Student: A tryptophan sits in one of the helices at this site, among aromatic and acidic neighbours. The target is an AraC family transcriptional regulator from Xanthomonadaceae, possibly just one domain, and the binder is a nanobody, both numbered sequentially.

Target: MRDALELAAVRVTGGYLRPQTLVDGYLRLQAWIDENGIERNTSLLLGMSMDDPDIVPLEDCRYDFACTVPATIKRESGIRRTQIPAAHWATLNCVGDISIVEDAWTHLFRDWLPTSGWQAAALPAIEIFHQRPEVIGWDRFDLDCCLPVVPLAVG

Starting nanobody: QVQLVESGGGLVQAGDSLRLSCAASGLTFSNRIMGWFRQAPGREREFVASISSSGRINYGTDSVKGRFAISRDNAKNTMYLQMNSLKPEDTAVYYCAALRSGGSIPLGPYWGQGTQVTVSS

Predicted starting complex, target first:
């Protein structure tokens, strides 16, 4: 169970087709963090997958880069504000290339979830970044894959 | 290690057909969205077509829709692009891509090395 998260977020649409837009969106968030004095060592950096590419056309698929913000940051601060409510999260830590991350998501959705006693919640799946991409490169990741879940009804 | 290997490119005349293949290894092919991209000299890489794990197909432009057909054979870990009625403007290096599974950041798909398609008038 994680507490609710207050977020500043940048939405990237169509990142599958134009990967540079993901980098640009990330850098926009980082610029905002710098401009607003967000302490990176006490703020979470995360990504949120908003759309299923099996259902939504690739040019319309949204991915949000976000960071947690303290209550002292004004709501009108030049960036979109959003919240993730308190929820239970099934979590896998990933260190490696994108294939490790993708295998973790496959495991959560296909192997773990169906037999877990949980079902996916109506919230975005998130990645919590432990290393920033501009430090370790965009081909390496150190992150948690977090699947939001609610209990299945028990008879 | 993920590897994507394109084949089937070549030099052809306008109006001809070609069939490109992309053989994949080192990944769970049946769970991937697979795609074709192309890059003509002096232009940015552009999306041609994709096929999802469930078989949903998207085409990048109206100019390829109806002439190109994407398909996949999960038993052979292979994706295909059938290109009919080829035009000189189809000249490009064609790249196979393995796109993300659900949940992951869509940055950095796996790419093949590319196969050249040249269509002379």
């Amino acid at each position: 169970m994680r507490d609710a998260l207050e977020l500043a977020a940048v939405r990237v649409t169509g990142g599958y087709l134009r990967p540079q837009t993901l980098v640009d969106g990330y850098l926009r968030l980082q610029a905002w963090i710098d401009e607003n004095g967000i302490e990176r060592n006490t703020s979470l950096l995360l990504g949120m997958s908003m759309d299923d590419p099996d259902i939504v056309p690739l040019e319309d698929c949204r991915y949000d880069f976000a960071c947690t913000v303290p209550a002292t940051i004004k709501r009108e601060s030049g960036i979109r504000r959003t919240q993730i409510p308190a929820a239970h999260w099934a979590t896998l830590n990933c260190v490696g290339d994108i294939s490790i991350v993708e295998d973790a998501w496959t495991h959560l959705f296909r192997d773990w979830l169906p037999t877990s006693g949980w079902q996916a919640a109506a919230l975005p799946a998130i990645e919590i970044f432990h290393q920033r991409p501009e430090v370790i490169g965009w081909d390496r990741f150190d992150l948690d894959c977090c699947l939001p879940v609610v209990p299945l009804a028990v008879g | 290690q993920v590897q994507l290997v394109e084949s089937g490119g070549g030099l052809v005349q306008a109006g001809d057909s070609l069939r490109l293949s992309c053989a994949a290894s080192g990944l769970t092919f049946s769970n991937r969205i697979m795609g074709w991209f192309r890059q003509a000299p002096g232009r940015e890489r552009e999306f041609v077509a994709s096929i999802s794990s469930s078989g949903r197909i998207n085409y990048g432009t109206d100019s390829v829709k109806g002439r190109f057909a994407i398909s996949r054979d999960n038993a052979k870990n292979t994706m295909y692009l059938q290109m009919n009625s080829l035009k000189p403007e189809d000249t490009a290096v064609y790249y196979c891509a393995a796109l993300r599974s659900g949940g992951s950041i869509p940055l950095g798909p796996y790419w093949g090395q590319g196969t050249q398609v040249t269509v002379s008038s």

Tutor: That tryptophan is the target's W105. Every structure and outcome here is computed, and none has been checked by experiment. The starting nanobody has no reliably predicted pose.

Student: What do R32Y in CDR1 and S52D in CDR2 do together?

Tutor: Predicted binding is about the same. The nanobody still has no convincing placement, so there are no contacts to interpret, and we keep the start.

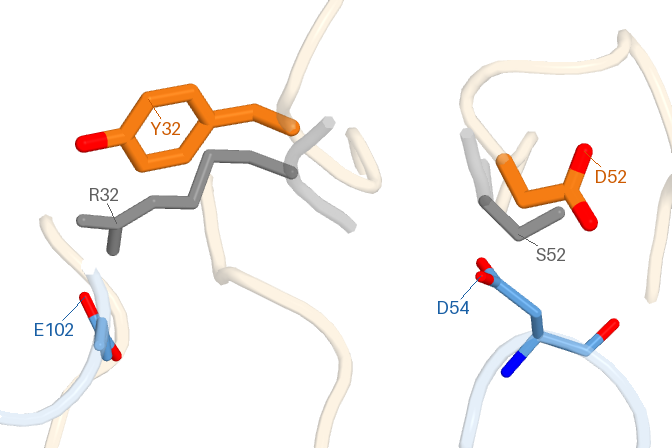
R32Y and S52D near target D54 and E102, with old side chains gray, new ones orange and target residues blue. Each close-up shows one of several predicted models, with close polar atoms joined by dashes; some don't hold up in repeat predictions, and the text doesn't count them.

Student: And S54A, in CDR2?

Tutor: Again, no appreciable change is predicted. The pose stays uncertain without the hydroxyl, and the substitution is dropped.

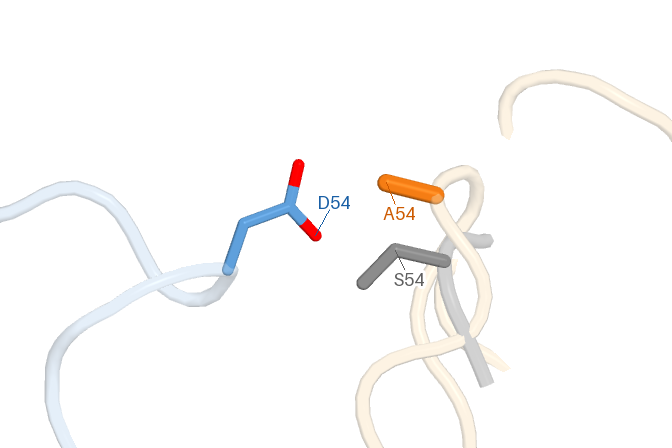
S54A beside target D54.

Student: What about G103H, in CDR3?

Tutor: It is predicted to improve binding, and becomes the working design. A confident pose emerges, with the histidine against target W105 and F109 and its backbone hydrogen-bonded to target S49. Replacing glycine may both cover those rings and restrain the loop.

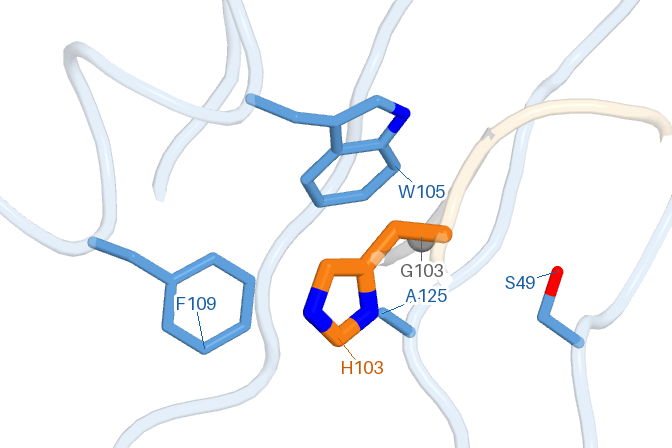
G103H with target S49, W105 and F109.

Student: How does L99E, also in CDR3, fare?

Tutor: It is predicted to impair binding severely, so leucine stays. Leucine only grazes target Y16, L58 and E102, yet with glutamate the pose becomes unreliable. A negative charge near that acid and those nonpolar groups is a plausible cause.

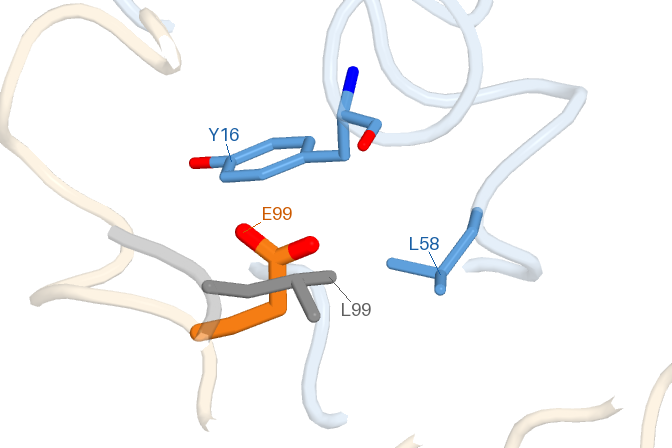
L99E near target Y16 and L58.

Student: Suppose CDR3 takes G102Y?

Tutor: Predicted binding holds level, and glycine remains. Where glycine skims target Y16 and P53, tyrosine rests on target D52 and P53 and makes a backbone hydrogen bond to S49. Binder L107 also reaches target V23, but binder H103 and I105 lose backbone bonds to target S49 and E127, perhaps cancelling the gains.

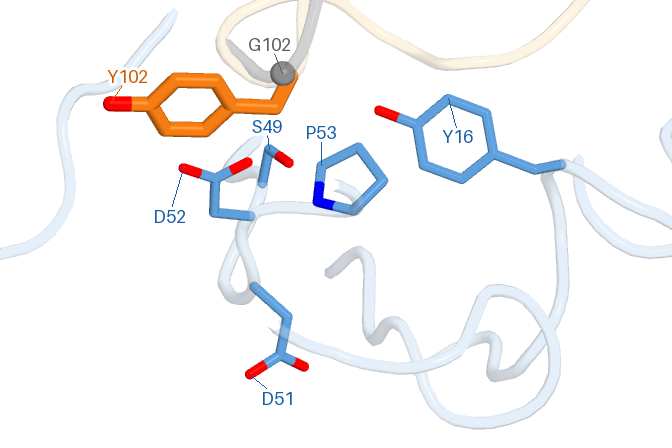
G102Y with target S49, D52 and P53.

Student: What happens with S52K?

Tutor: The complex is predicted to be destabilized, so we keep serine. It hydrogen-bonds to target D54, whereas lysine bonds to the backbone of target P53, and binder R56 loses its bond to the D54 backbone. Despite its complementary charge, lysine may be too long here.

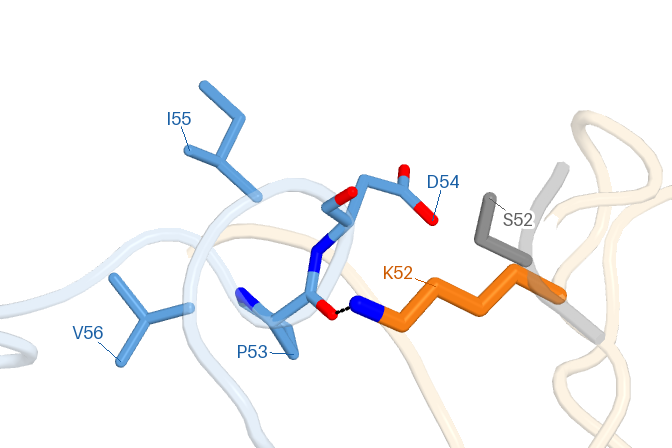
S52K with target P53 and D54.

Student: And I105F, in CDR3?

Tutor: A large loss of binding is predicted, and it is discarded. Isoleucine nestles among target Y63, F65 and F141, with its backbone bonded to target E127. With phenylalanine no dependable pose remains, suggesting that the ring overfills this aromatic pocket.

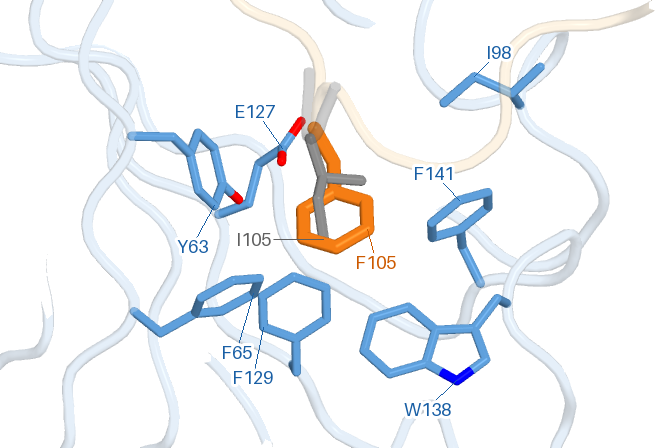
I105F among target Y63, F65, E127 and F141.

Student: What comes of pairing S53R in CDR2 with R100G in CDR3?

Tutor: The pair is predicted to stabilize the complex, and both enter the working design. Position 53 trades a hydrogen bond to target D54 for a glancing touch, and position 100 gives up most of its contact with target Y16. Binder R32 loses its salt bridge to target E102, but binder S101 and S104 now hydrogen-bond to that glutamate, and the backbone of binder G102 bonds to target Y16. The loop may settle differently, though neither substitution can be credited alone.

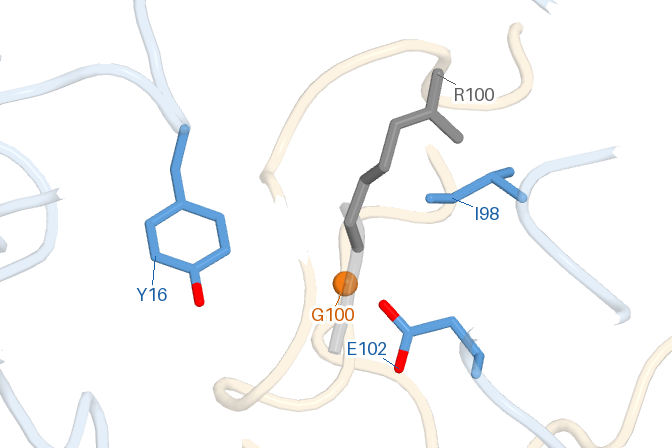
R100G with target Y16 and E102.

Student: Does N58Y, in CDR2, make a difference?

Tutor: Hardly any is predicted, and asparagine stays. It brushes target P57 and L58, while tyrosine lies against target V56 and P57. Binder R56 stops packing on target D54, which may offset that.

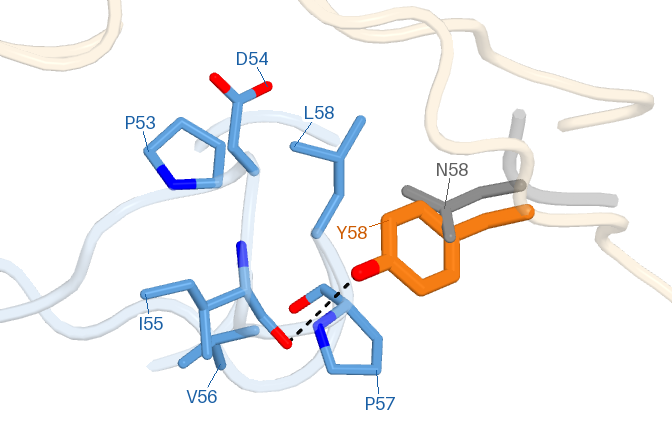
N58Y with target V56, P57 and L58.

Student: What about L99Y?

Tutor: It is predicted to be neutral, so it is not adopted. Unlike the loosely touching leucine, tyrosine presses on target Y16 and bonds to its backbone. However, binder G102 loses its bond to Y16, and binder I33 and P106 come away from target L58 and G15. It looks like an even exchange.

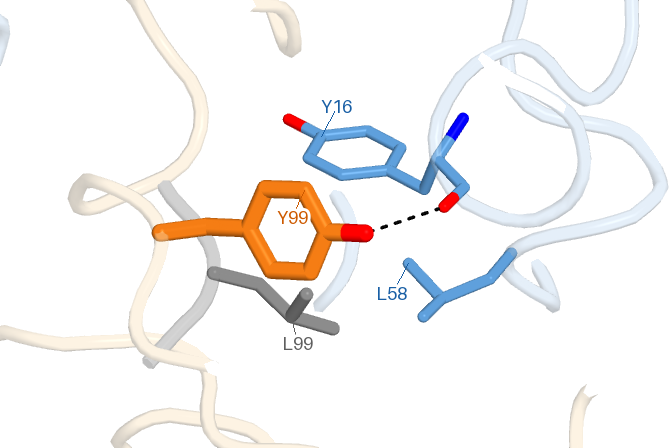
L99Y with target Y16 and L58.

Student: And I105Y?

Tutor: That is predicted to impair binding, and isoleucine is retained. Tyrosine keeps the contacts with target Y63, F65, F141 and E127 and adds W138, so touching more residues need not mean fitting better. Both rings tried here may be too bulky, though the contacts do not explain why tyrosine costs less.

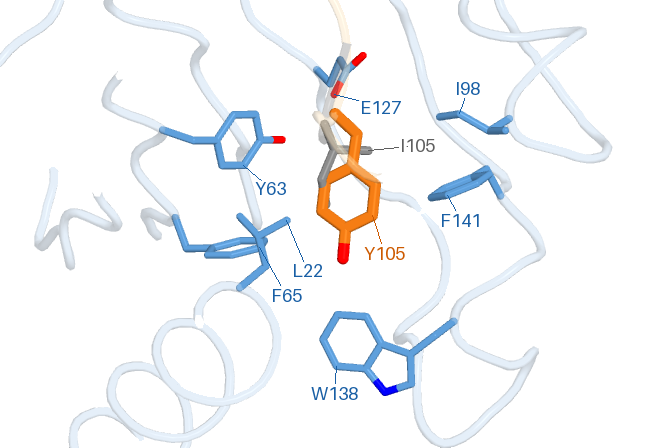
I105Y among target Y63, F65, W138 and F141.

Student: How does H103K compare?

Tutor: The predicted complex is about as stable, and histidine stays. Lysine preserves the backbone bond to target S49 and the packing on target W105 and F109, so a ring seems unnecessary.

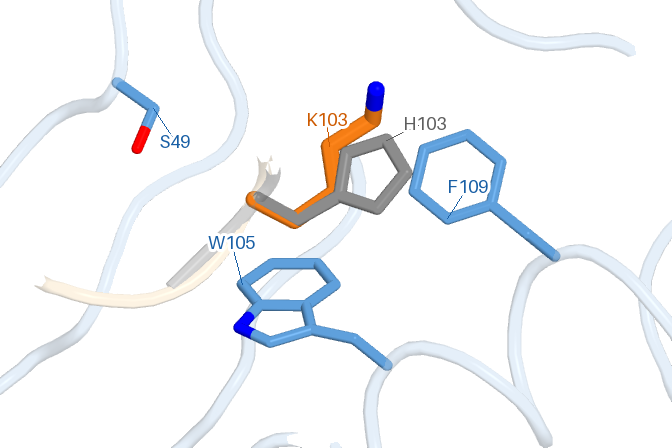
H103K with target S49, W105 and F109.

Student: What does G102F do?

Tutor: This substitution is predicted to improve binding and joins the working design. Glycine's backbone bond to target Y16 gives way to a ring lying across target S49, D51, D52 and P53. Binder R32 regains its salt bridge to target E102, while binder S101 and S104 lose their bonds to it. Covering this loop probably helps, but tyrosine was neutral in a different working design, so we cannot pin the difference on its hydroxyl.

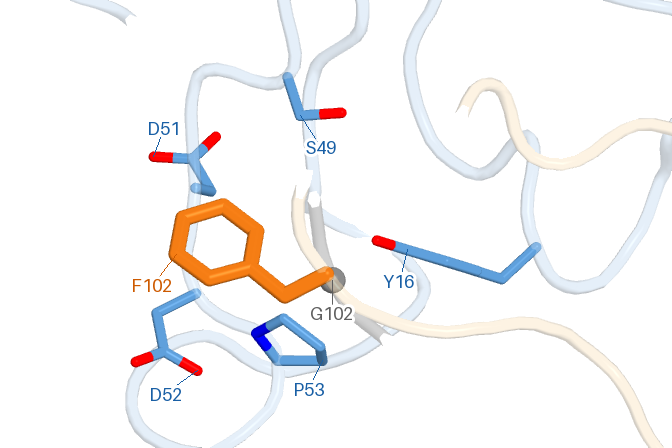
G102F with target S49, D51, D52 and P53.

Student: And L99I?

Tutor: Predicted binding barely moves, so leucine remains. Light contact with target Y16, L17 and L58 becomes firmer packing on Y16 alone. The position seems to accept various large, uncharged side chains.

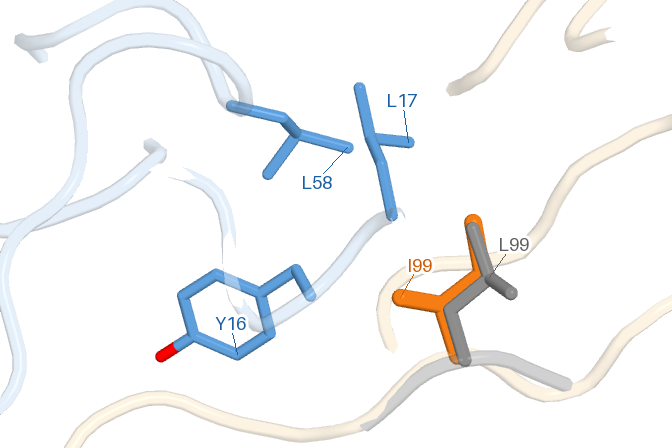
L99I with target Y16, L17 and L58.

Student: What about S50T, in CDR2?

Tutor: It is predicted to destabilize the complex, and is set aside. Threonine presses on target L58, which serine only skims, while binder I105 loses contact with target F129. The extra methyl may nudge the nanobody out of its best seating.

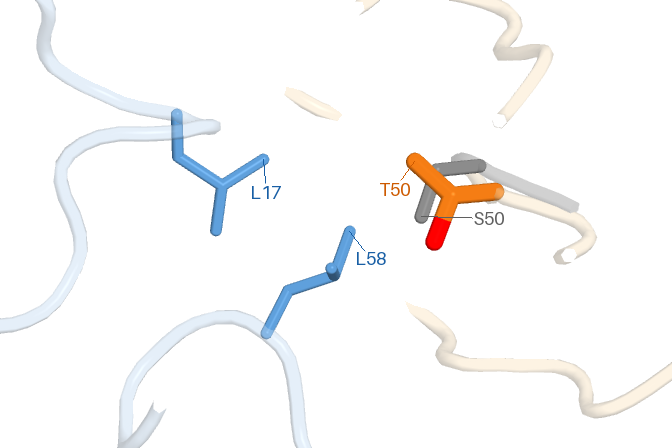
S50T near target L17 and L58.

Student: How does R56N, in CDR2, turn out?

Tutor: Binding is predicted to improve, and we carry it forward. Arginine leans on target D54 and P57; asparagine keeps the D54 contact and hydrogen-bonds to the backbone of target P53. Binder S52 and R53 gain contacts with target D54, and binder N58 bonds to the backbone of target L58. The shorter side chain may let CDR2 sit closer.

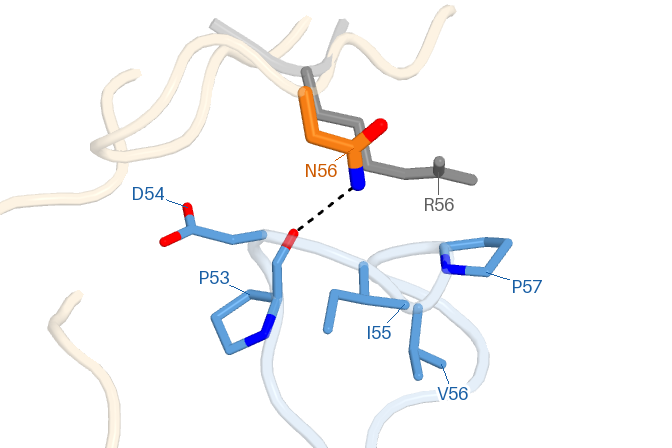
R56N with target P53, D54 and P57.

Student: And H103N?

Tutor: It makes little predicted difference, and histidine is kept. Asparagine retains the backbone bonds to target S49 and W105 and the packing on W105, losing only F109. That contact appears dispensable.

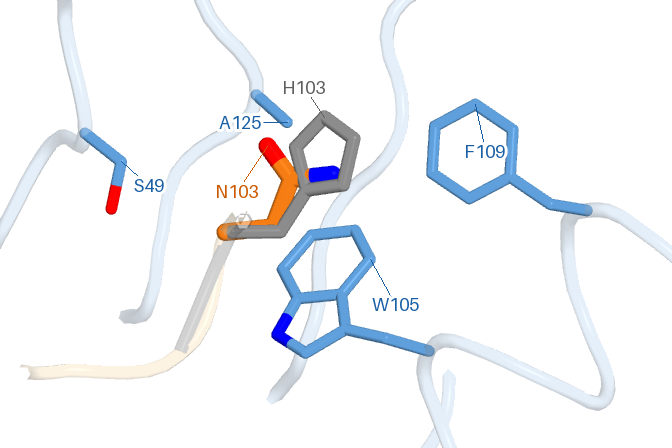
H103N with target S49, W105 and F109.

Student: Which design is best overall?

Tutor: The one carrying S53R, R56N, R100G, G102F and G103H. It has a confident modelled interface and is predicted to bind far better than the start.

Final nanobody: QVQLVESGGGLVQAGDSLRLSCAASGLTFSNRIMGWFRQAPGREREFVASISRSGNINYGTDSVKGRFAISRDNAKNTMYLQMNSLKPEDTAVYYCAALGSFHSIPLGPYWGQGTQVTVSS

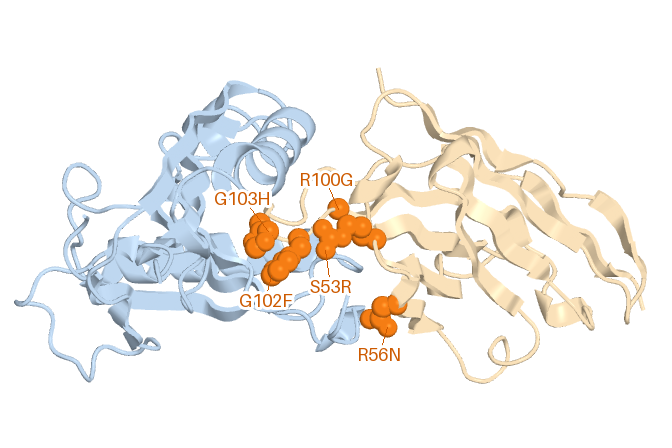
The final complex, with the target pale blue, the binder pale orange and side chains that differ from the start as orange spheres.

Student: So what does this target want from a binder?

Tutor: The predictions favor a CDR3 with isoleucine at 105, in the pocket of target Y63, F65, F129 and F141, while binder P106 and L107 cover nonpolar surface around target L22. They favor phenylalanine at binder 102, over the target's D51 to P53 loop. At binder 103, histidine, lysine or asparagine can each rest on target W105 while the backbone bonds to target S49.

Around target D54, they favor compact polar side chains at binder 52, 54 and 56, with binder R53 forming a salt bridge to it. Binder R32 pairs with target E102, and R53 comes with G100, their separate effects unknown. The predictions argue against aromatic rings at binder 105, glutamate at 99, lysine at 52 and threonine at 50.